The target is an ArsR family DNA-binding transcriptional regulator from Pseudonocardia, and the sequence used may be just one domain of it. The site spans parts of its helices, strands and loops, mixing charged side chains with small nonpolar patches. The binder is a nanobody. All structures here are computed, so read every effect on binding as a prediction rather than a measurement.

Target sequence: MSHPRQVVGWAAWFAVLGDPSRLMLLVLIARDGPISVSDLAAASGLKATTVSHSLRLLRVHDMVRTARDGHTVLYRSAPHPVTDLLDRVLTPAGPAHEDAAPR

Starting nanobody: QVQLQESGGGLVQPGGSLRLSCAASGSLSKINTMGWYRQTPGNQRELVATINTVGFPLYADSLKGRFTISRENAENTVYLQMNSLKPEDTAIYYCKYIKKTSSGDYDFYWGQGTQVTVSS

This is the structural model for those sequences.
Amino acid sequence: MSHPRQVVGWAAWFAVLGDPSRLMLLVLIARDGPISVSDLAAASGLKATTVSHSLRLLRVHDMVRTARDGHTVLYRSAPHPVTDLLDRVLTPAGPAHEDAAPR
Amino acid sequence: QVQLQESGGGLVQPGGSLRLSCAASGSLSKINTMGWYRQTPGNQRELVATINTVGFPLYADSLKGRFTISRENAENTVYLQMNSLKPEDTAIYYCKYIKKTSSGDYDFYWGQGTQVTVSS
Repeated sequence: MSHPRQVVGWAAWFAVLGDPSRLMLLVLIARDGPISVSDLAAASGLKATTVSHSLRLLRVHDMVRTARDGHTVLYRSAPHPVTDLLDRVLTPAGPAHEDAAPR
Repeated sequence: QVQLQESGGGLVQPGGSLRLSCAASGSLSKINTMGWYRQTPGNQRELVATINTVGFPLYADSLKGRFTISRENAENTVYLQMNSLKPEDTAIYYCKYIKKTSSGDYDFYWGQGTQVTVSS
């Protein structure tokens, strides 16, 4: 059962990221976090409500976590197999190398 | 404690260009992000652009192609080149410094702002 369970788990995580908006937001957070909903909306061109809904789903799946700047909630990557994979695939020499400990 | 010194604002005609700069000093961090936000009366500060120490920029989608952010790490200075300026770019532009602390948390610092006015 371990092999089929691992496949089901990864499939569920990929299904969360099968939405281009959610994947874009996770990548932006990994590269440029900590970052607010309003800044994510500005950077992605998505409406703030769309960003908020996507972040709620990403947080439920433990892919992002929060930090604070006063009253402003900011998002950063959480330690997670998916976020580790994205760091290796999407940013081989990218902005997160010197920031490898932001999670 | 981080201090931010902004310069380069001013009055320019539509279609013109300006280059903003912001130098950071004080208790800086190796891992940081610097950038620019702008504010018009009655509105909250909005993202213009940021850039981290590795050199990856982030832009507000509406400003792509007109504004370019860059940084000089040796001088802890960030620059914003603003081209093809429009009256709607009129705002106070604020420098921001995001310091990653040794505990893994973040501290945020703001400059006092520099006025950019685009009018004929």

Numbering is sequential along each chain, with no antibody scheme, and residues belong to the nanobody unless identified as the target's. Each trial changes the reference, meaning the best design so far.

At the start, framework residues Tyr37, Leu47 and Asp61 meet the target around Asp39 and Ala42. The second binding loop, CDR2, lies against target Arg31, Asp32 and Ala43, while CDR3 covers target Pro34, Asp69, Leu74 and Arg76.

What happens with N32H in CDR1 and Y106F in CDR3? Predicted affinity is higher, and the pair enters the reference. Position 32 has no stable contact as either Asn or His. Phe106 rests against target Pro34 and Arg76, as Tyr106 does. Dropping the hydroxyl may suit a ring lying on proline and the hydrocarbon part of arginine, but neither change can be credited alone.

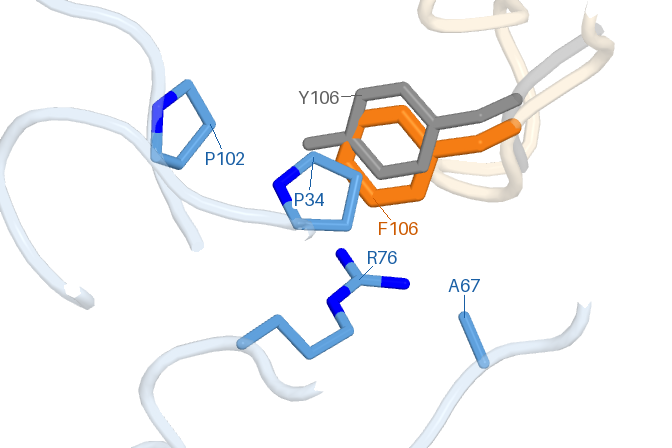
Y106F beside target Pro34, Ala67 and Arg76, with the old side chain gray, the new one orange and target residues blue. Throughout, dashed lines are the polar contacts of just the one model drawn; only those that persist from model to model count as bonds in the text.

How do I98V, D105E and F106M fare together in CDR3? The variant ranks far worse and has no reliable placement on the target, so the reference stays. In the reference, Ile98 and Phe106 both lean on target Pro34, and Asp105 grazes target Arg76. Shortening one side chain and replacing a flat ring with a flexible chain may leave the proline poorly covered.

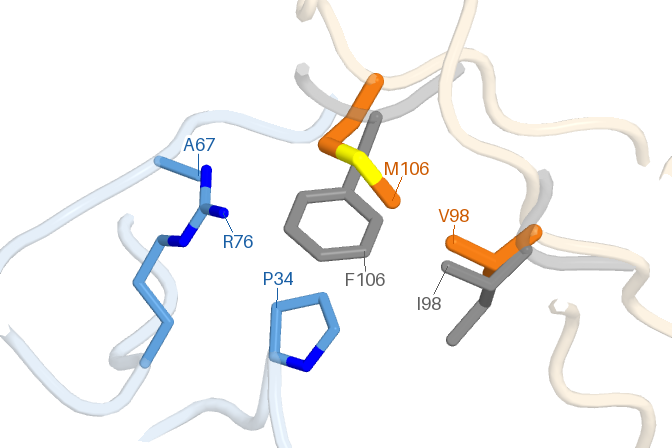
F106M and I98V overlaid on the reference pose, near target Pro34, Ala67 and Arg76.

What does V54R do in CDR2? It is predicted to be beneficial and is carried forward. Val54 makes no consistent contact, whereas the longer, positively charged Arg54 just reaches target Thr91 and Ala96. The gain belongs to this single change, although such faint contacts do not explain it.

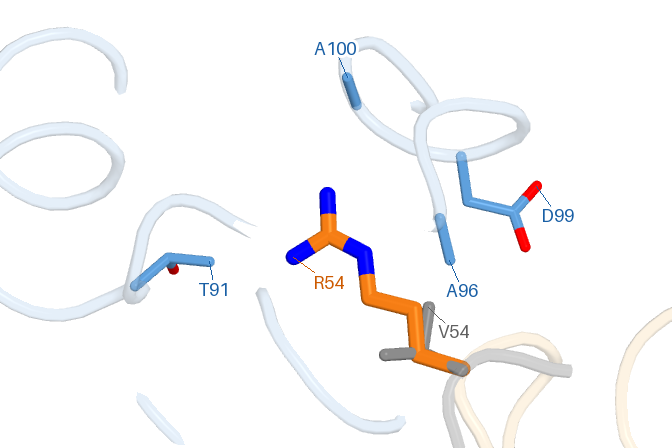
V54R with target Thr91, Ala96, Asp99 and Ala100.

What follows from L28I and T33K in CDR1, with I98T in CDR3? The design ranks better, and all three join the reference. Thr33 only brushes target Gly33, but Lys33 hydrogen-bonds to the backbone of target Asp32 and Pro34. Lysine's reach and its amino group suit exposed carbonyls, making this a plausible, though unisolated, source of the gain. Thr98 keeps the packing against target Pro34, and position 28 still has no steady partner. Lys100 now sits near target Arg76, a potentially repulsive pairing.

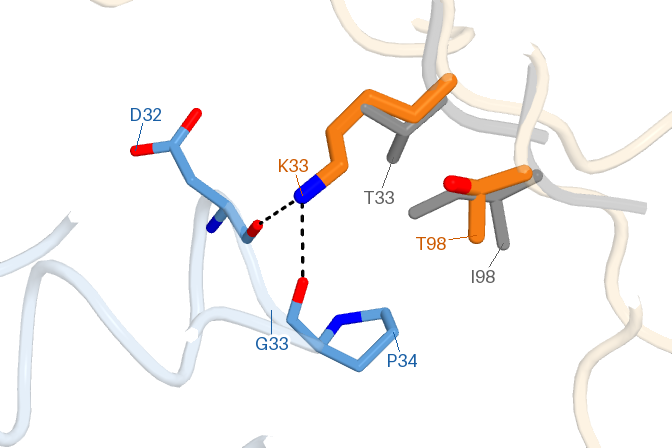
T33K and I98T beside target Asp32, Gly33 and Pro34.

How does CDR2 respond to N52W and L58K? The pair is expected to hurt badly and is set aside, with no dependable bound arrangement emerging. In the reference, Asn52 hydrogen-bonds to the backbone of target Arg31, and Leu58 nestles against target Asp32 and Ala43. Tryptophan may be too bulky for the first role, and lysine may fill the second poorly despite the nearby acid.

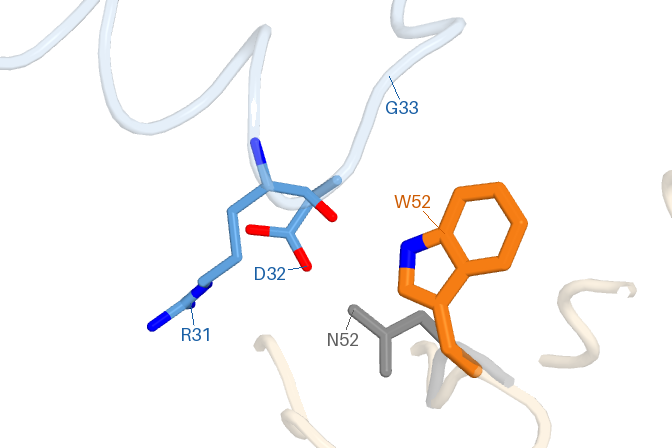
N52W overlaid on the reference pose, near target Arg31, Asp32 and Gly33.

What about L58P and Y59W in CDR2, plus F108L in CDR3? Predicted affinity is much lower, and none is kept. The variant cannot be placed with confidence, so only the old contacts offer clues. Leu58 meets target Asp32 and Ala43, Tyr59 skims target Ala42 and Ala43, and Phe108 spans target Pro34, Arg68, Asp69 and Leu74. Proline could distort the backbone, tryptophan adds bulk, and leucine lacks the ring's breadth.

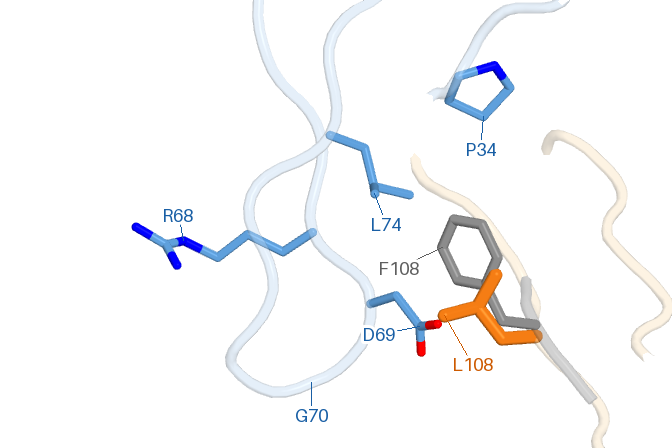
F108L overlaid on the reference pose, among target Pro34, Arg68, Asp69 and Leu74.

Where do K96R and F106E in CDR3 leave the design? It ranks far worse, so the reference holds. Lys96 forms a salt bridge with target Asp69, whereas Arg96 pairs with target Asp39. Glu106 still meets target Pro34 but trades target Arg76 for Leu74, putting a charge beside nonpolar groups. Pro57 also loses its backbone hydrogen bond to target Arg31, and Phe108 its contact with target Arg68. Either the redirected bridge or the missing ring could be responsible.

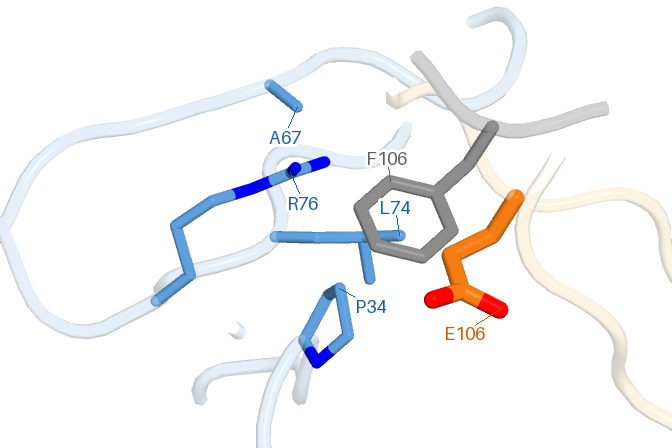
F106E with target Pro34, Ala67, Leu74 and Arg76.

What is the effect of N52S in CDR2 with F106Y in CDR3? The combination is predicted to be deleterious and is dropped. Ser52 lacks the hydrogen bond from Asn52 to the backbone of target Arg31, perhaps because it is too short. Tyr106 retains the packing against target Pro34 and Arg76 and adds target Ala67. Meanwhile, Pro57 lets go of target Arg31 and Phe108 of target Arg68. Weaker anchoring of CDR2 is one reasonable reading.

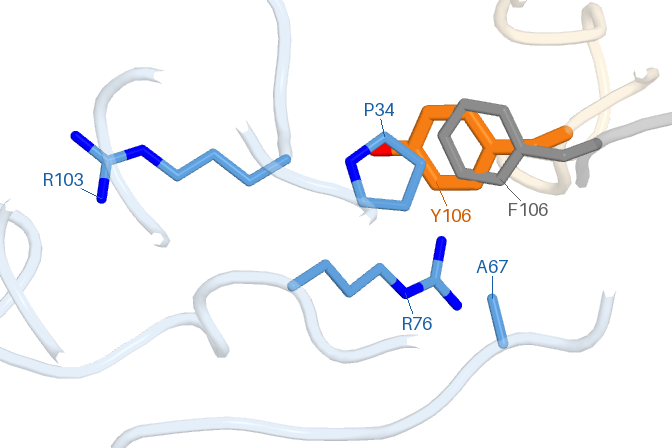
F106Y near target Pro34, Ala67 and Arg76.

How does CDR3 take F106R and F108A? Predicted affinity is far lower, and both phenylalanines stay in the reference. Their rings share target Pro34, whereas Arg106 and Ala108 merely graze target Asp69. The nanobody shifts, losing the Lys96 bridge to target Asp69, the Thr98 contact with target Pro34 and the Pro57 bond to target Arg31. Together, the rings appear to help seat the wider interface.

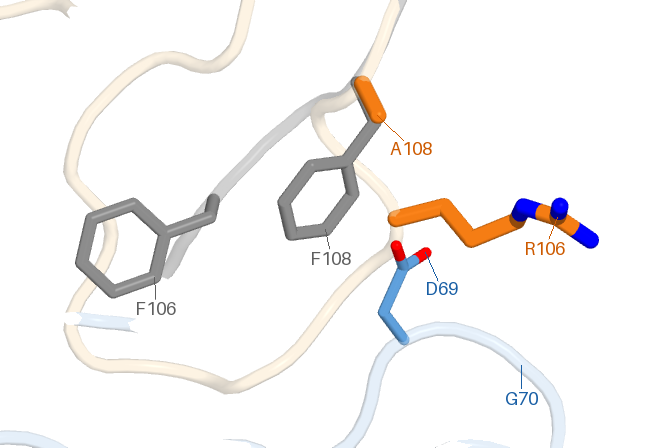
F106R and F108A near target Asp69 and Gly70, with the reference overlaid on the new pose.

What comes of F56G and L58W in CDR2? They are predicted to be strongly deleterious and are discarded, yielding no trustworthy pose. Phe56 has only a glancing contact with target Asp32 in the reference, while Leu58 fits against target Asp32 and Ala43. Tryptophan may crowd that space and glycine may loosen the loop, but the effects cannot be separated.

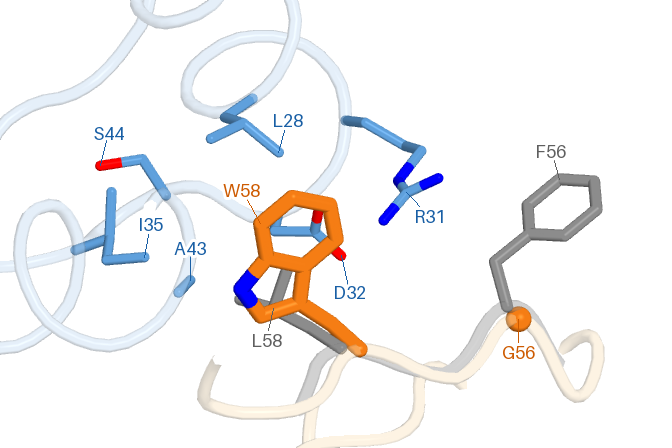
L58W and F56G overlaid on the reference pose, near target Arg31, Asp32, Ile35 and Ala43.

What does P57T bring to CDR2? It is predicted to be neutral, and Pro57 stays. Thr57 makes the same hydrogen bond to target Arg31 through its backbone, which may be why the side chain matters little. Elsewhere, His32 bonds to the backbone of target Gly33 and Phe56 meets target Thr91, while Phe108 leaves target Arg68.

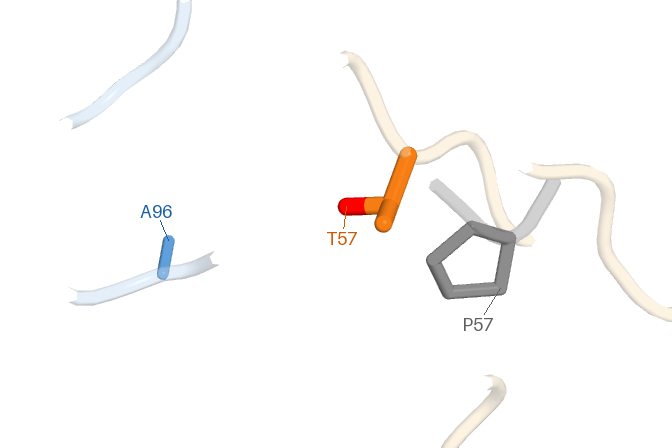
P57T with target Ala96.

How do H32N and K33T in CDR1 fare with F106Y in CDR3? These returns to starting residues are expected to hurt and are not adopted. Thr33 loses the bonds that Lys33 makes to the backbone of target Asp32 and Pro34. Position 32 remains without a stable partner, and Tyr106 keeps target Pro34 and Arg76, although Phe108 loses target Arg68. This supports a role for Lys33 without isolating it.

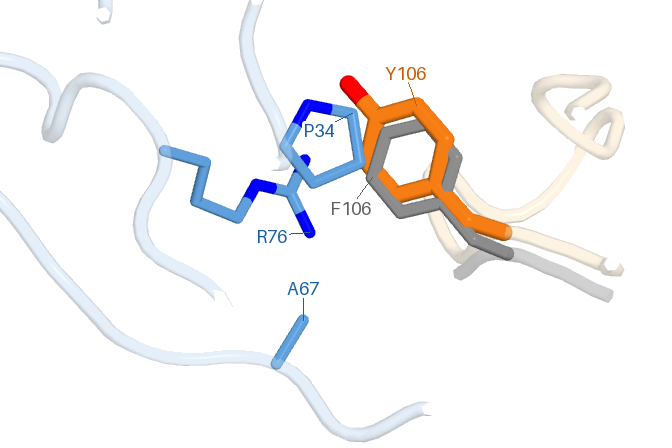
F106Y beside target Pro34, Ala67 and Arg76.

What happens with N52D in CDR2 and D105S in CDR3? The variant ranks worse, leaving the reference unchanged. Aspartate lacks asparagine's amide donor, which may explain why Asp52 only brushes target Arg31 instead of bonding to its backbone. Ser105 gives up a faint contact with target Arg76. As the nanobody moves, Arg54 bonds to the backbone of target Arg31 and Asp61 meets target Gly45, but Thr98 comes off target Pro34.

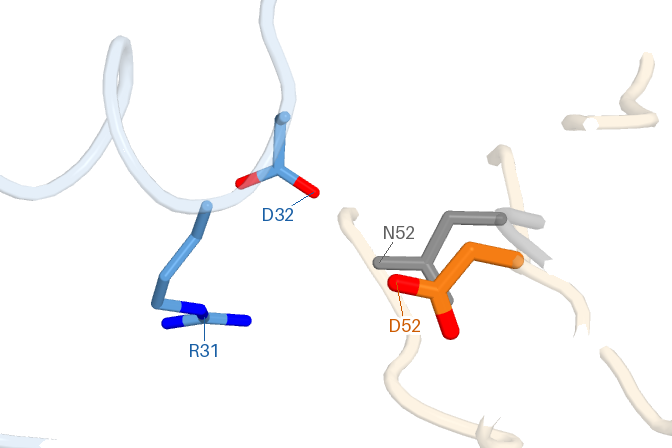
N52D beside target Arg31 and Asp32.

How does F56Y in CDR2 compare? Predicted affinity is about the same, so Phe56 remains. Its light touch on target Asp32 gives way to packing between Tyr56 and target Arg31. Either aromatic ring seems acceptable here.

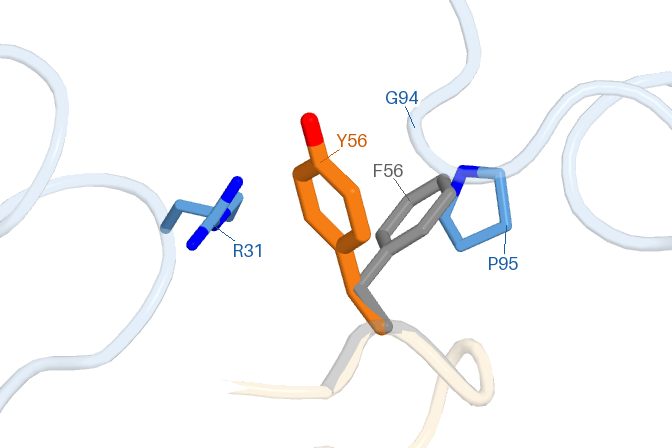
F56Y with target Arg31, Gly94 and Pro95.

What does K99V do in CDR3? It ranks about level with the reference and is not kept. Neither Lys99 nor Val99 engages the target steadily, which probably explains the tolerance for losing a charge. His32 gains a bond to the backbone of target Gly33, with no evident net benefit.

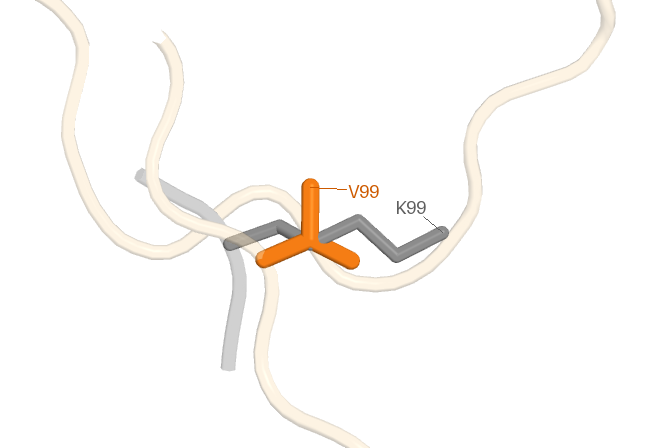
K99V, with no target residue close enough to be drawn.

And what of K100R, next along the loop? This change is predicted to be neutral, and Lys100 stays. Lys100 lies near the like charge of target Arg76, whereas Arg100 has no lasting contact. Asp105 gains a salt bridge with target Arg76, and His32 a bond to the backbone of target Gly33. These contacts look favorable, so they do not explain the unchanged ranking.

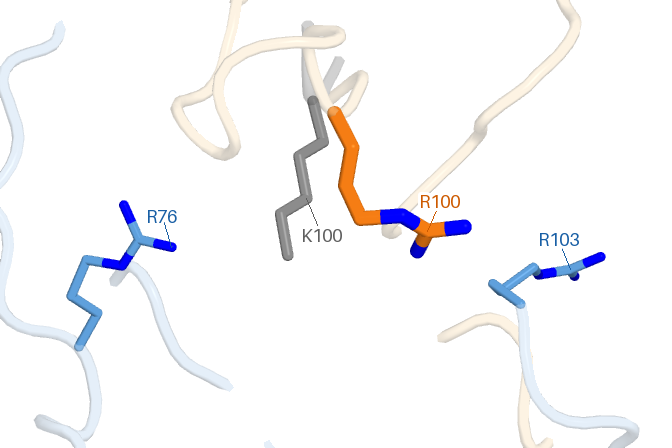
K100R with target Arg76 and Arg103.

What is the result of F108T in CDR3? Predicted affinity is essentially unchanged, and Phe108 is retained. The ring's packing across target Pro34, Arg68, Asp69 and Leu74 becomes a hydrogen bond from Thr108 to target Asp69. The pose shifts, separating Lys96, Thr98 and Pro57 from target Asp69, Pro34 and Arg31, respectively. New contacts may compensate: Asp61 settles against target Ser44 and Gly45, and Asp105 bonds to the backbone of target Arg68.

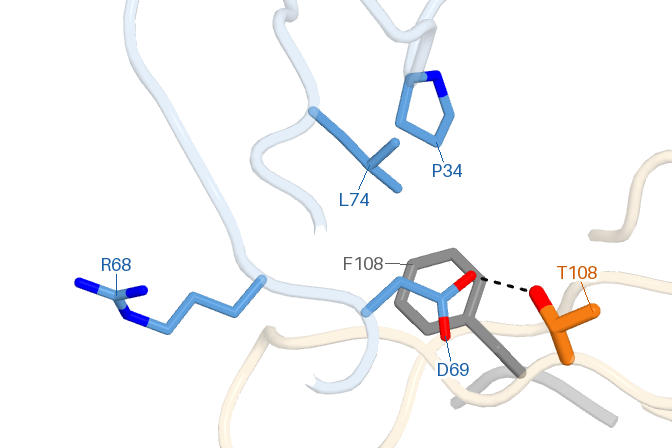
F108T among target Pro34, Arg68, Asp69 and Leu74.

How does F108I fare at the same position? It is expected to hurt greatly and is rejected. Of the ring's partners, Ile108 keeps only target Asp69. Lys96 loses its bridge to that residue and Thr98 leaves target Pro34, although Asp61 gains target Gly45 and Phe106 gains target Ala67. Isoleucine offers neither phenylalanine's broad face nor threonine's hydroxyl, which may explain why it does worse than both.

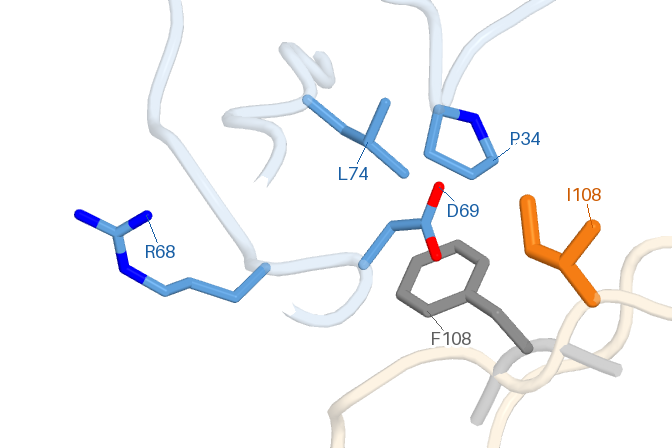
F108I among target Pro34, Arg68, Asp69 and Leu74.

The best design is the reference from the fourth trial, carrying L28I, N32H, T33K, V54R, I98T and Y106F. It ranks far better than the start, and its interface is predicted with moderate confidence.

Final nanobody: QVQLQESGGGLVQPGGSLRLSCAASGSISKIHKMGWYRQTPGNQRELVATINTRGFPLYADSLKGRFTISRENAENTVYLQMNSLKPEDTAIYYCKYTKKTSSGDFDFYWGQGTQVTVSS

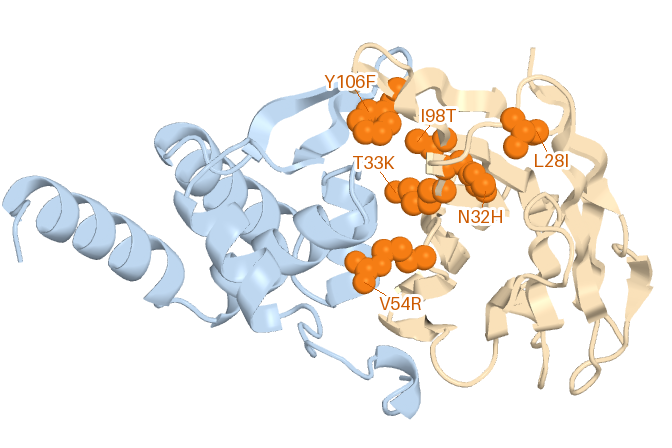
The final complex, with the target pale blue, the nanobody pale orange and side chains that differ from the start as orange spheres.

For this target, the predictions favor Phe106 and Phe108 around target Pro34, with Thr98 alongside and Lys96 paired with target Asp69. They also favor hydrogen-bond donors, Asn52 and the long Lys33, facing the target backbone from Arg31 to Pro34. Leu58 supplies medium-sized nonpolar packing, while Tyr37, Leu47 and Asp61, never varied, cover target Asp39 and Ala42. Arg54 is expected to help for unclear reasons, and positions 56, 57, 99 and 100 tolerate the single changes tried.

The clearest thing to avoid is isoleucine at 108, although threonine is tolerated there in a shifted pose. With less certainty, since the changes come in groups, the predictions discourage replacing Asn52, Leu58 or Lys96, shortening Lys33, or exchanging the ring at 106 for a flexible or charged side chain.